A leucine on a β-strand, within reach of two binder helices, is the landmark of this site on the UmuC domain of REV1, a DNA repair protein from Saccharomyces cerevisiae. Around it lie other hydrophobic strand residues, a loop carrying an aspartate, and a helix.

Target sequence: IFHIDFDCFFATVAYLCRSSSFSACDFKRDPIVVCHGTKNSDIASCNYVARSYGIKNGMWVSQAEKMLPNGIKLISLPYTFEQFQLKSEAFYSTLKRLNIFNLILPISIDEAVCVRIIPDNIHNTNTLNARLCEEIRQEIFQGTNGCTVSIGCSDSLVLARLALKMAKPNGYNITFKSNLSEEFWSSFKLDDLPGVG

Starting minibinder, 92 residues: SPKLMKIANFLARAVRYLNQEFVGDPDTPNGREFIRQLRKARSLEEWEAPIEKLEDYLLEENKDDPDKRKDIRRIIKKLLEILKELVAIILN

The predicted pose of the binder on its target:
Amino acid sequence: IFHIDFDCFFATVAYLCRSSSFSACDFKRDPIVVCHGTKNSDIASCNYVARSYGIKNGMWVSQAEKMLPNGIKLISLPYTFEQFQLKSEAFYSTLKRLNIFNLILPISIDEAVCVRIIPDNIHNTNTLNARLCEEIRQEIFQGTNGCTVSIGCSDSLVLARLALKMAKPNGYNITFKSNLSEEFWSSFKLDDLPGVG
Amino acid sequence: SPKLMKIANFLARAVRYLNQEFVGDPDTPNGREFIRQLRKARSLEEWEAPIEKLEDYLLEENKDDPDKRKDIRRIIKKLLEILKELVAIILN
Repeated sequence: IFHIDFDCFFATVAYLCRSSSFSACDFKRDPIVVCHGTKNSDIASCNYVARSYGIKNGMWVSQAEKMLPNGIKLISLPYTFEQFQLKSEAFYSTLKRLNIFNLILPISIDEAVCVRIIPDNIHNTNTLNARLCEEIRQEIFQGTNGCTVSIGCSDSLVLARLALKMAKPNGYNITFKSNLSEEFWSSFKLDDLPGVG
Repeated sequence: SPKLMKIANFLARAVRYLNQEFVGDPDTPNGREFIRQLRKARSLEEWEAPIEKLEDYLLEENKDDPDKRKDIRRIIKKLLEILKELVAIILN
């Protein structure tokens, strides 16, 4: 099972599609958010530079500005809904084109659960799954023209979600049931399941 | 019952995907009926029954394609394994 999710989807797409007035902006250096462009709007998405200062989705832009050191300015980008849809379509088209999944389950515009069933005569190894994760991430990056994803890979749907959380940002994590104790399993919360709540 | 709905919604996504791949339409009358049954289900057996009926429907729709019939059986077997895990973790 491969649980695949974009890294800060709205922020990445808004950056890639930014107007020339933002030409000096750098995604790896500057704290970037997506909002309605006013100080009294909610942050829809933020890049990992912004998150390193404690900025989170759902914050007021005015709250986020107070979390930045003096001399560091928050970059606010507008929503690019048409481009969000185009990147999502490219993402799902890429997953289908890879022709390695038996199921592709859309969770949202930026998140999918994909199931690959290994034939009984083929060995399923961490080396094989690592190569698949690298290929999937590379093909999505190319197909979306610059969007990164993270992947959680497991034989368990619940563990694939947990592995995804551990993999973020711009990585993958492979965690199988055989590597975990009964006590670990008992510690899961219901909110960890993809698709509802 | 937020827990029950999490399982039902996961299975409903699988029904729509399998109908698209093996029937060519994600929103069939049979698919809508299976999803209604999945949303009312409260036990492993009550979720398994609509999924087994879905398998029978998909196999009949592909009666002349041995490779697709093999894929359907493999996918449904895996889906039932995932369902057993979800029930064990979420409801117990």

The binder meets that leucine, Leu103, and its surroundings with helices 1 and 4. Every structure and binding outcome described here is a computational prediction, with no measurement behind it. Each mutant is compared with the parent sequence, meaning the best design up to that point.

## Mutant 1: glutamine in place of Tyr17

Tyr17, on binder helix 1, lies across the target strand from Asn102 to Leu105. With glutamine here, predicted binding is stronger, and the substitution is carried forward.

Gln17 touches the target's Ile104 and hydrogen-bonds to its backbone. An amide suits exposed backbone groups, which may explain the gain. However, the whole binder also shifts: among other changes, its Lys70 gains a salt bridge to the target's Asp120, and its Arg13 loses a hydrogen bond to the backbone of Pro106.

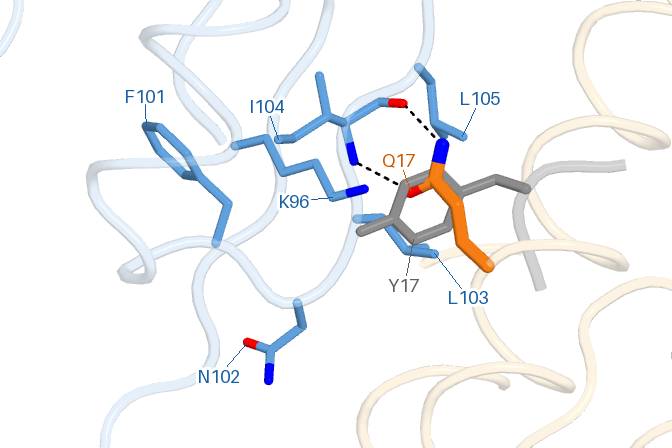
Glutamine (orange) in place of Tyr17 (gray), beside target residues (blue) including Asn102 to Leu105. Each close-up shows one of several predicted models, with close polar atoms joined by dashes; the text counts only contacts that most of the models share.

## Mutant 2: tryptophan in place of Arg74

From helix 4, Arg74 engages a target loop, resting on Ile117, hydrogen-bonding to the Ile118 backbone and pairing with Asp120. The tryptophan mutant is predicted to bind far worse, so arginine stays.

No reliable bound arrangement emerges. A rigid, neutral ring probably cannot replace a side chain that supplies reach, positive charge and several hydrogen-bond donors.

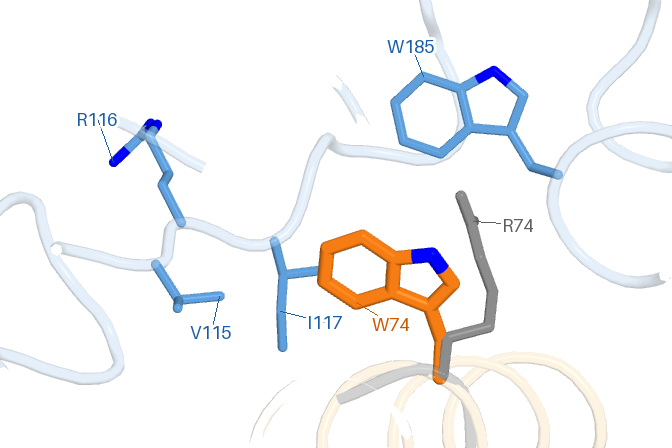
Tryptophan in place of Arg74 near target Val115, Arg116, Ile117 and Trp185, with the previous binder overlaid on the new pose.

## Mutant 3: isoleucine in place of Arg13

In the parent sequence, Arg13 of helix 1 leans against the target's Pro106. Isoleucine leaves predicted binding about the same and is not kept.

Ile13 touches the same proline, suggesting that this contact needs only a stretch of hydrocarbon, which either residue provides.

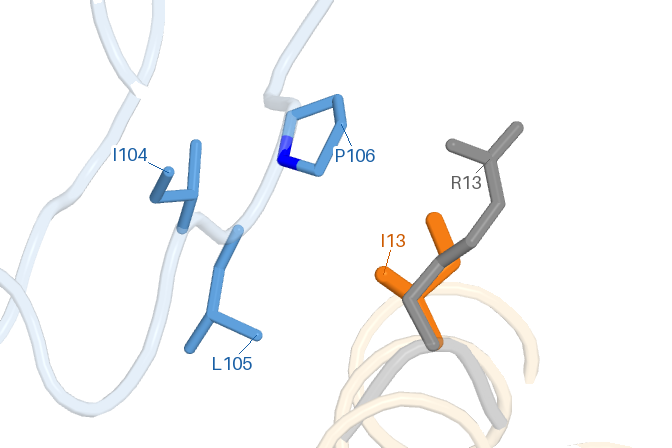
Isoleucine in place of Arg13, with target Ile104, Leu105 and Pro106.

## Mutant 4: valine in place of Ile82

Ile82, on helix 4, sits against the target's Ile1. Shortening it to valine makes predicted binding weaker, and isoleucine is retained.

Val82 only grazes the target's Ile1 and Leu157. Removing a single carbon apparently leaves this hydrophobic spot underfilled.

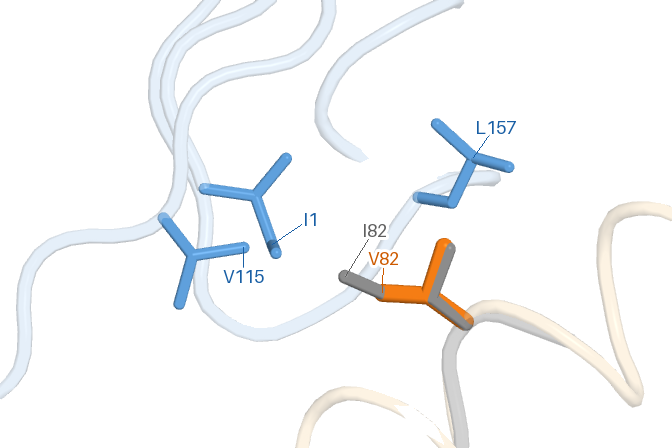
Valine in place of Ile82, with target Ile1, Val115 and Leu157.

## Mutant 5: tryptophan in place of Glu85

Glu85 of helix 4 contacts the target's Ser156 and hydrogen-bonds to the backbone of Leu157 and Val158. With tryptophan, the design is predicted to bind worse, and the substitution is dropped.

Trp85 spreads over the target's His3, Ile107, Leu157 and Arg161, but the hydrogen bonds disappear, and binder Ile82 and Leu86 lose contacts. A carboxylate suits the free backbone NH groups at the start of a helix, and the ring's broader contact seems a poor exchange.

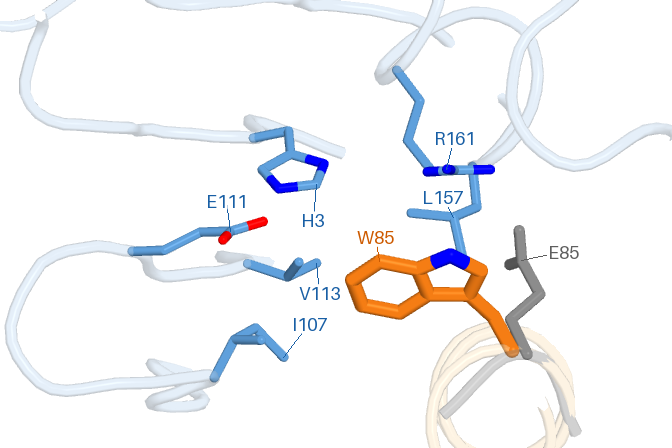
Tryptophan in place of Glu85 near target His3, Ile107, Leu157 and Arg161, with the previous binder overlaid on the new pose.

## Mutant 6: tyrosine in place of Lys70

Lys70, on helix 4, forms a salt bridge with the target's Asp120. Predicted binding is essentially unchanged with tyrosine, so lysine remains.

Tyr70 lies against the same aspartate and hydrogen-bonds to it. Either one polar contact substitutes for the other, or neither contributes much.

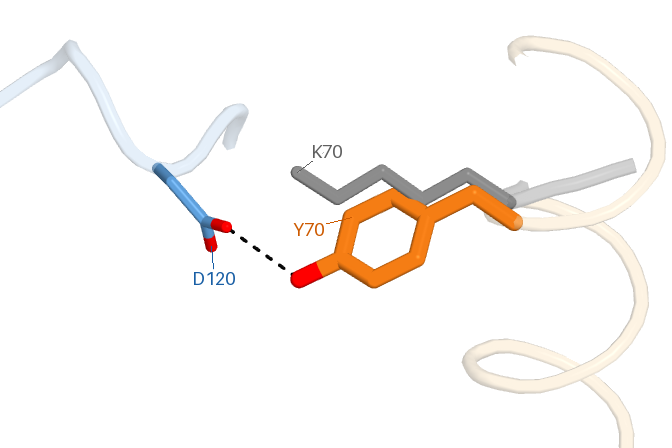
Tyrosine in place of Lys70, with target Asp120.

## Mutant 7: tryptophan in place of Leu79

Leu79 of helix 4 meets the target's Leu103. Tryptophan here makes predicted binding far weaker, and the parent sequence stands.

The binder cannot be placed on the target with confidence, so there are no new contacts to interpret. Plausibly, the ring is too large for the space between helix and strand.

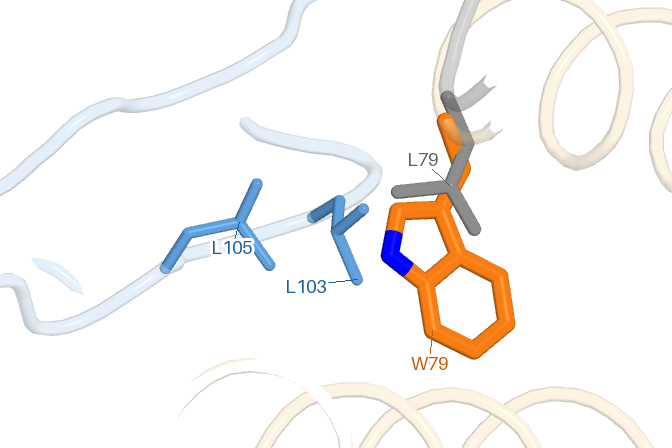
Tryptophan in place of Leu79, with target Leu103 and Leu105.

## Mutant 8: lysine in place of Glu33

Glu33 sits on helix 2 and has no lasting contact with the target. The lysine mutant is predicted to bind about as well as the parent sequence and is set aside.

Lys33 finds no partner on the target either, which probably explains why reversing the charge matters so little.

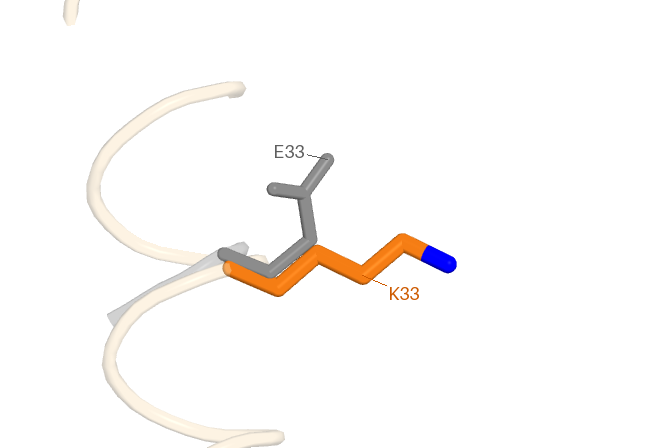
Lysine in place of Glu33, with no target residue near enough to draw.

## Mutant 9: leucine in place of Asp71

Asp71, on helix 4, makes no consistent contact with the target. With leucine, the design is predicted to bind better and becomes the parent sequence.

Leu71 reaches the target's Ile117, which binder Arg74 also touches. The likely benefit is that a nonpolar side chain covers more of this hydrophobic loop residue, a job for which a short, charged aspartate is ill suited.

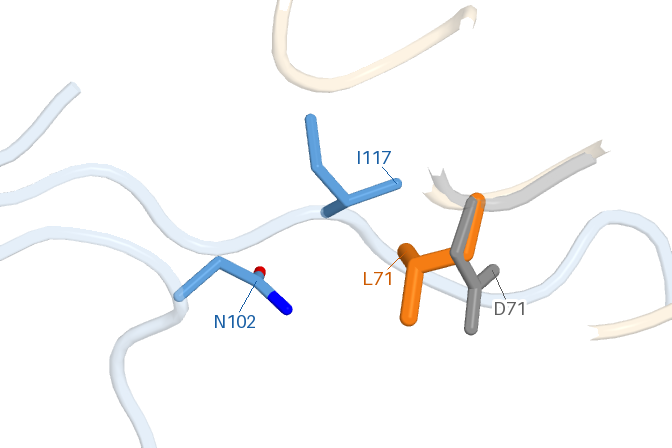
Leucine in place of Asp71, with target Asn102 and Ile117.

## Mutant 10: isoleucine in place of Phe10

Phe10 of helix 1 rests on the target's Leu105 and Ile107. Predicted binding is stronger with isoleucine, and the substitution is kept.

Ile10 has the same partners, but new contacts appear around it. Binder Lys6 hydrogen-bonds to the target's Ile107 backbone, while binder Leu79 and Ile82 both reach Leu105. The smaller side chain may let both helices settle more snugly against the strand.

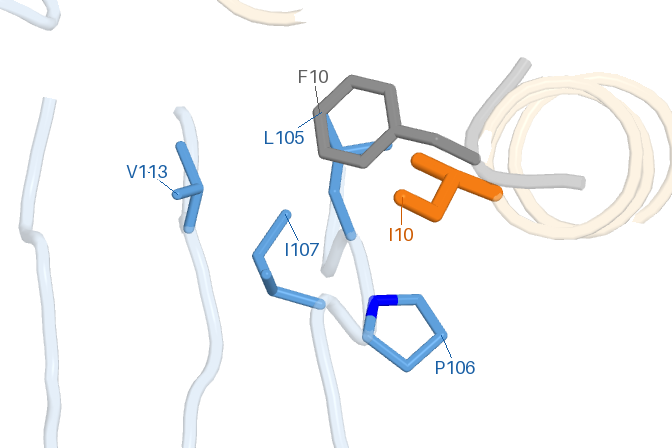
Isoleucine in place of Phe10, with target Leu105, Pro106, Ile107 and Val113.

## Mutant 11: glutamate in place of Ile89

Near the end of helix 4, Ile89 touches the target's Leu157 and Arg161. Glutamate makes little difference to predicted binding and is not adopted.

Glu89 forms a salt bridge with Arg161 but leaves Leu157, and the gain and loss may cancel.

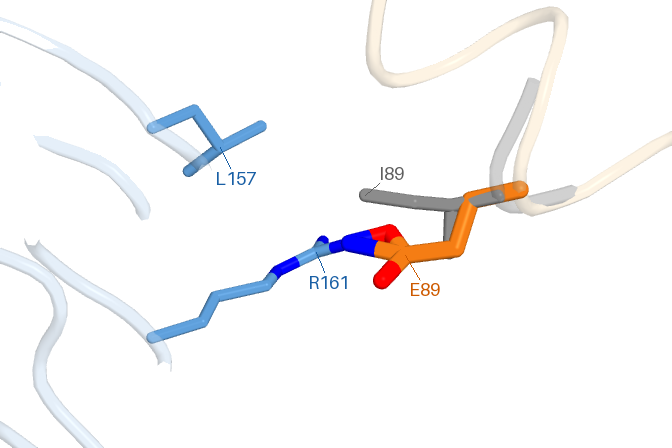
Glutamate in place of Ile89, with target Leu157 and Arg161.

## Mutant 12: tyrosine in place of Ile89

The same isoleucine, lying against the target's Leu157 and Arg161, now gives way to an aromatic ring. Predicted binding holds about level, so Ile89 stays.

Tyr89 contacts only Arg161. With three such different residues faring alike, this looks like a tolerant position at the rim of the interface.

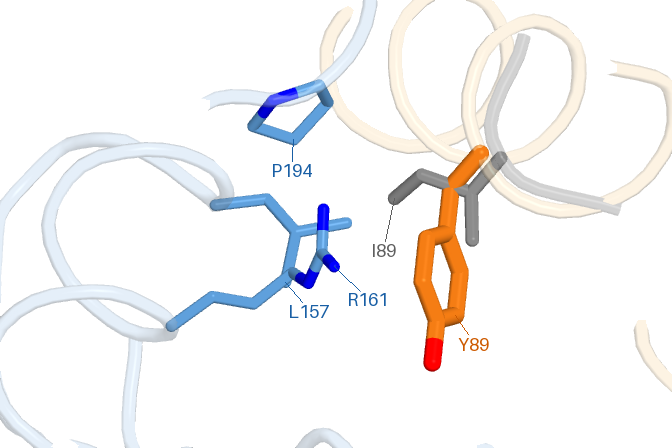
Tyrosine in place of Ile89, with target Leu157, Arg161 and Pro194.

## Mutant 13: valine in place of Leu4

Leu4, early in helix 1, has no stable partner on the target. The valine mutant is predicted to bind much as before and is not carried forward.

Val4 also stays out of steady contact. The salt bridge from binder Lys70 to target Asp120 is among the contacts lost in this model, hinting that it is dispensable.

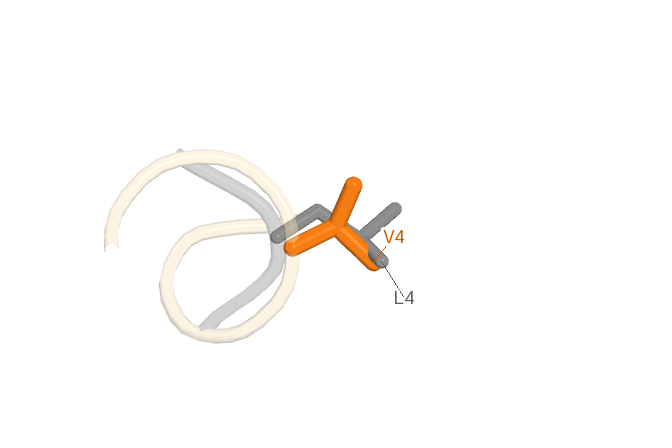
Valine in place of Leu4, with no target residue close enough to show.

## Mutant 14: aspartate in place of Ile82

Ile82 of helix 4 now contacts both Ile1 and Leu105 of the target. With aspartate, predicted binding is weaker, so isoleucine remains.

Asp82 gives up both partners for the target's Leu157, hydrogen-bonding to its backbone, and binder Leu79 loses touch with Leu103. Like valine, aspartate probably underfills the space, and it also brings a charge into nonpolar surroundings.

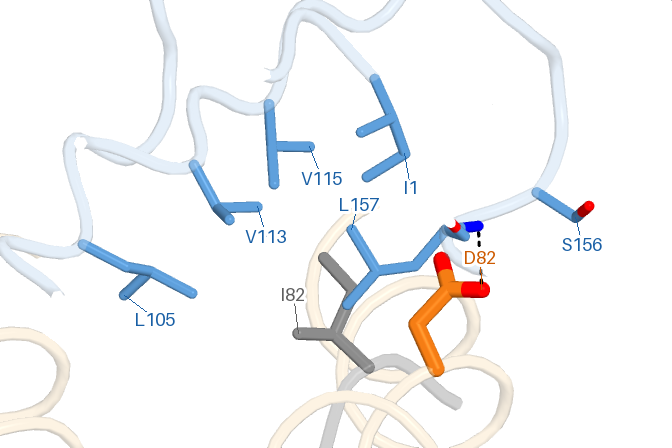
Aspartate in place of Ile82, with target residues including Ile1, Leu105 and Leu157.

## What the predictions favor

The best design overall is mutant 10, which combines glutamine in place of Tyr17, leucine in place of Asp71 and isoleucine in place of Phe10. It is predicted to bind far better than the starting design.

Final sequence: SPKLMKIANILARAVRQLNQEFVGDPDTPNGREFIRQLRKARSLEEWEAPIEKLEDYLLEENKDDPDKRKLIRRIIKKLLEILKELVAIILN

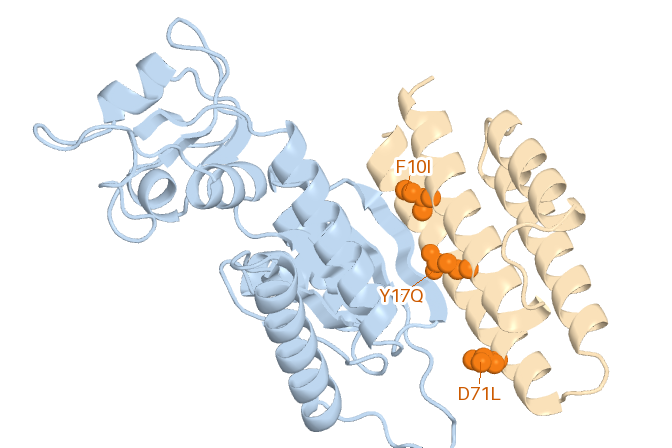
The final complex, with the target pale blue, the binder pale orange and side chains that differ from the start as orange spheres.

The predictions favor medium-sized aliphatic side chains over the target's hydrophobic surface: binder Ile10, Leu79 and Ile82 on the patch formed by Ile1, Leu103, Leu105 and Ile107, and binder Leu71 on Ile117. Around these, they favor polar side chains that reach the target's backbone: Gln17 to Ile104, Glu85 to Leu157 and Val158, and Arg74 to Ile118, with its added salt bridge to Asp120.

Binder positions 4, 13, 33, 70 and 89 tolerate the substitutions tried. The models argue against tryptophan in place of Arg74, Leu79 or Glu85, and against a shorter or acidic residue in place of Ile82. At this site, a close fit appears to count for more than bulk.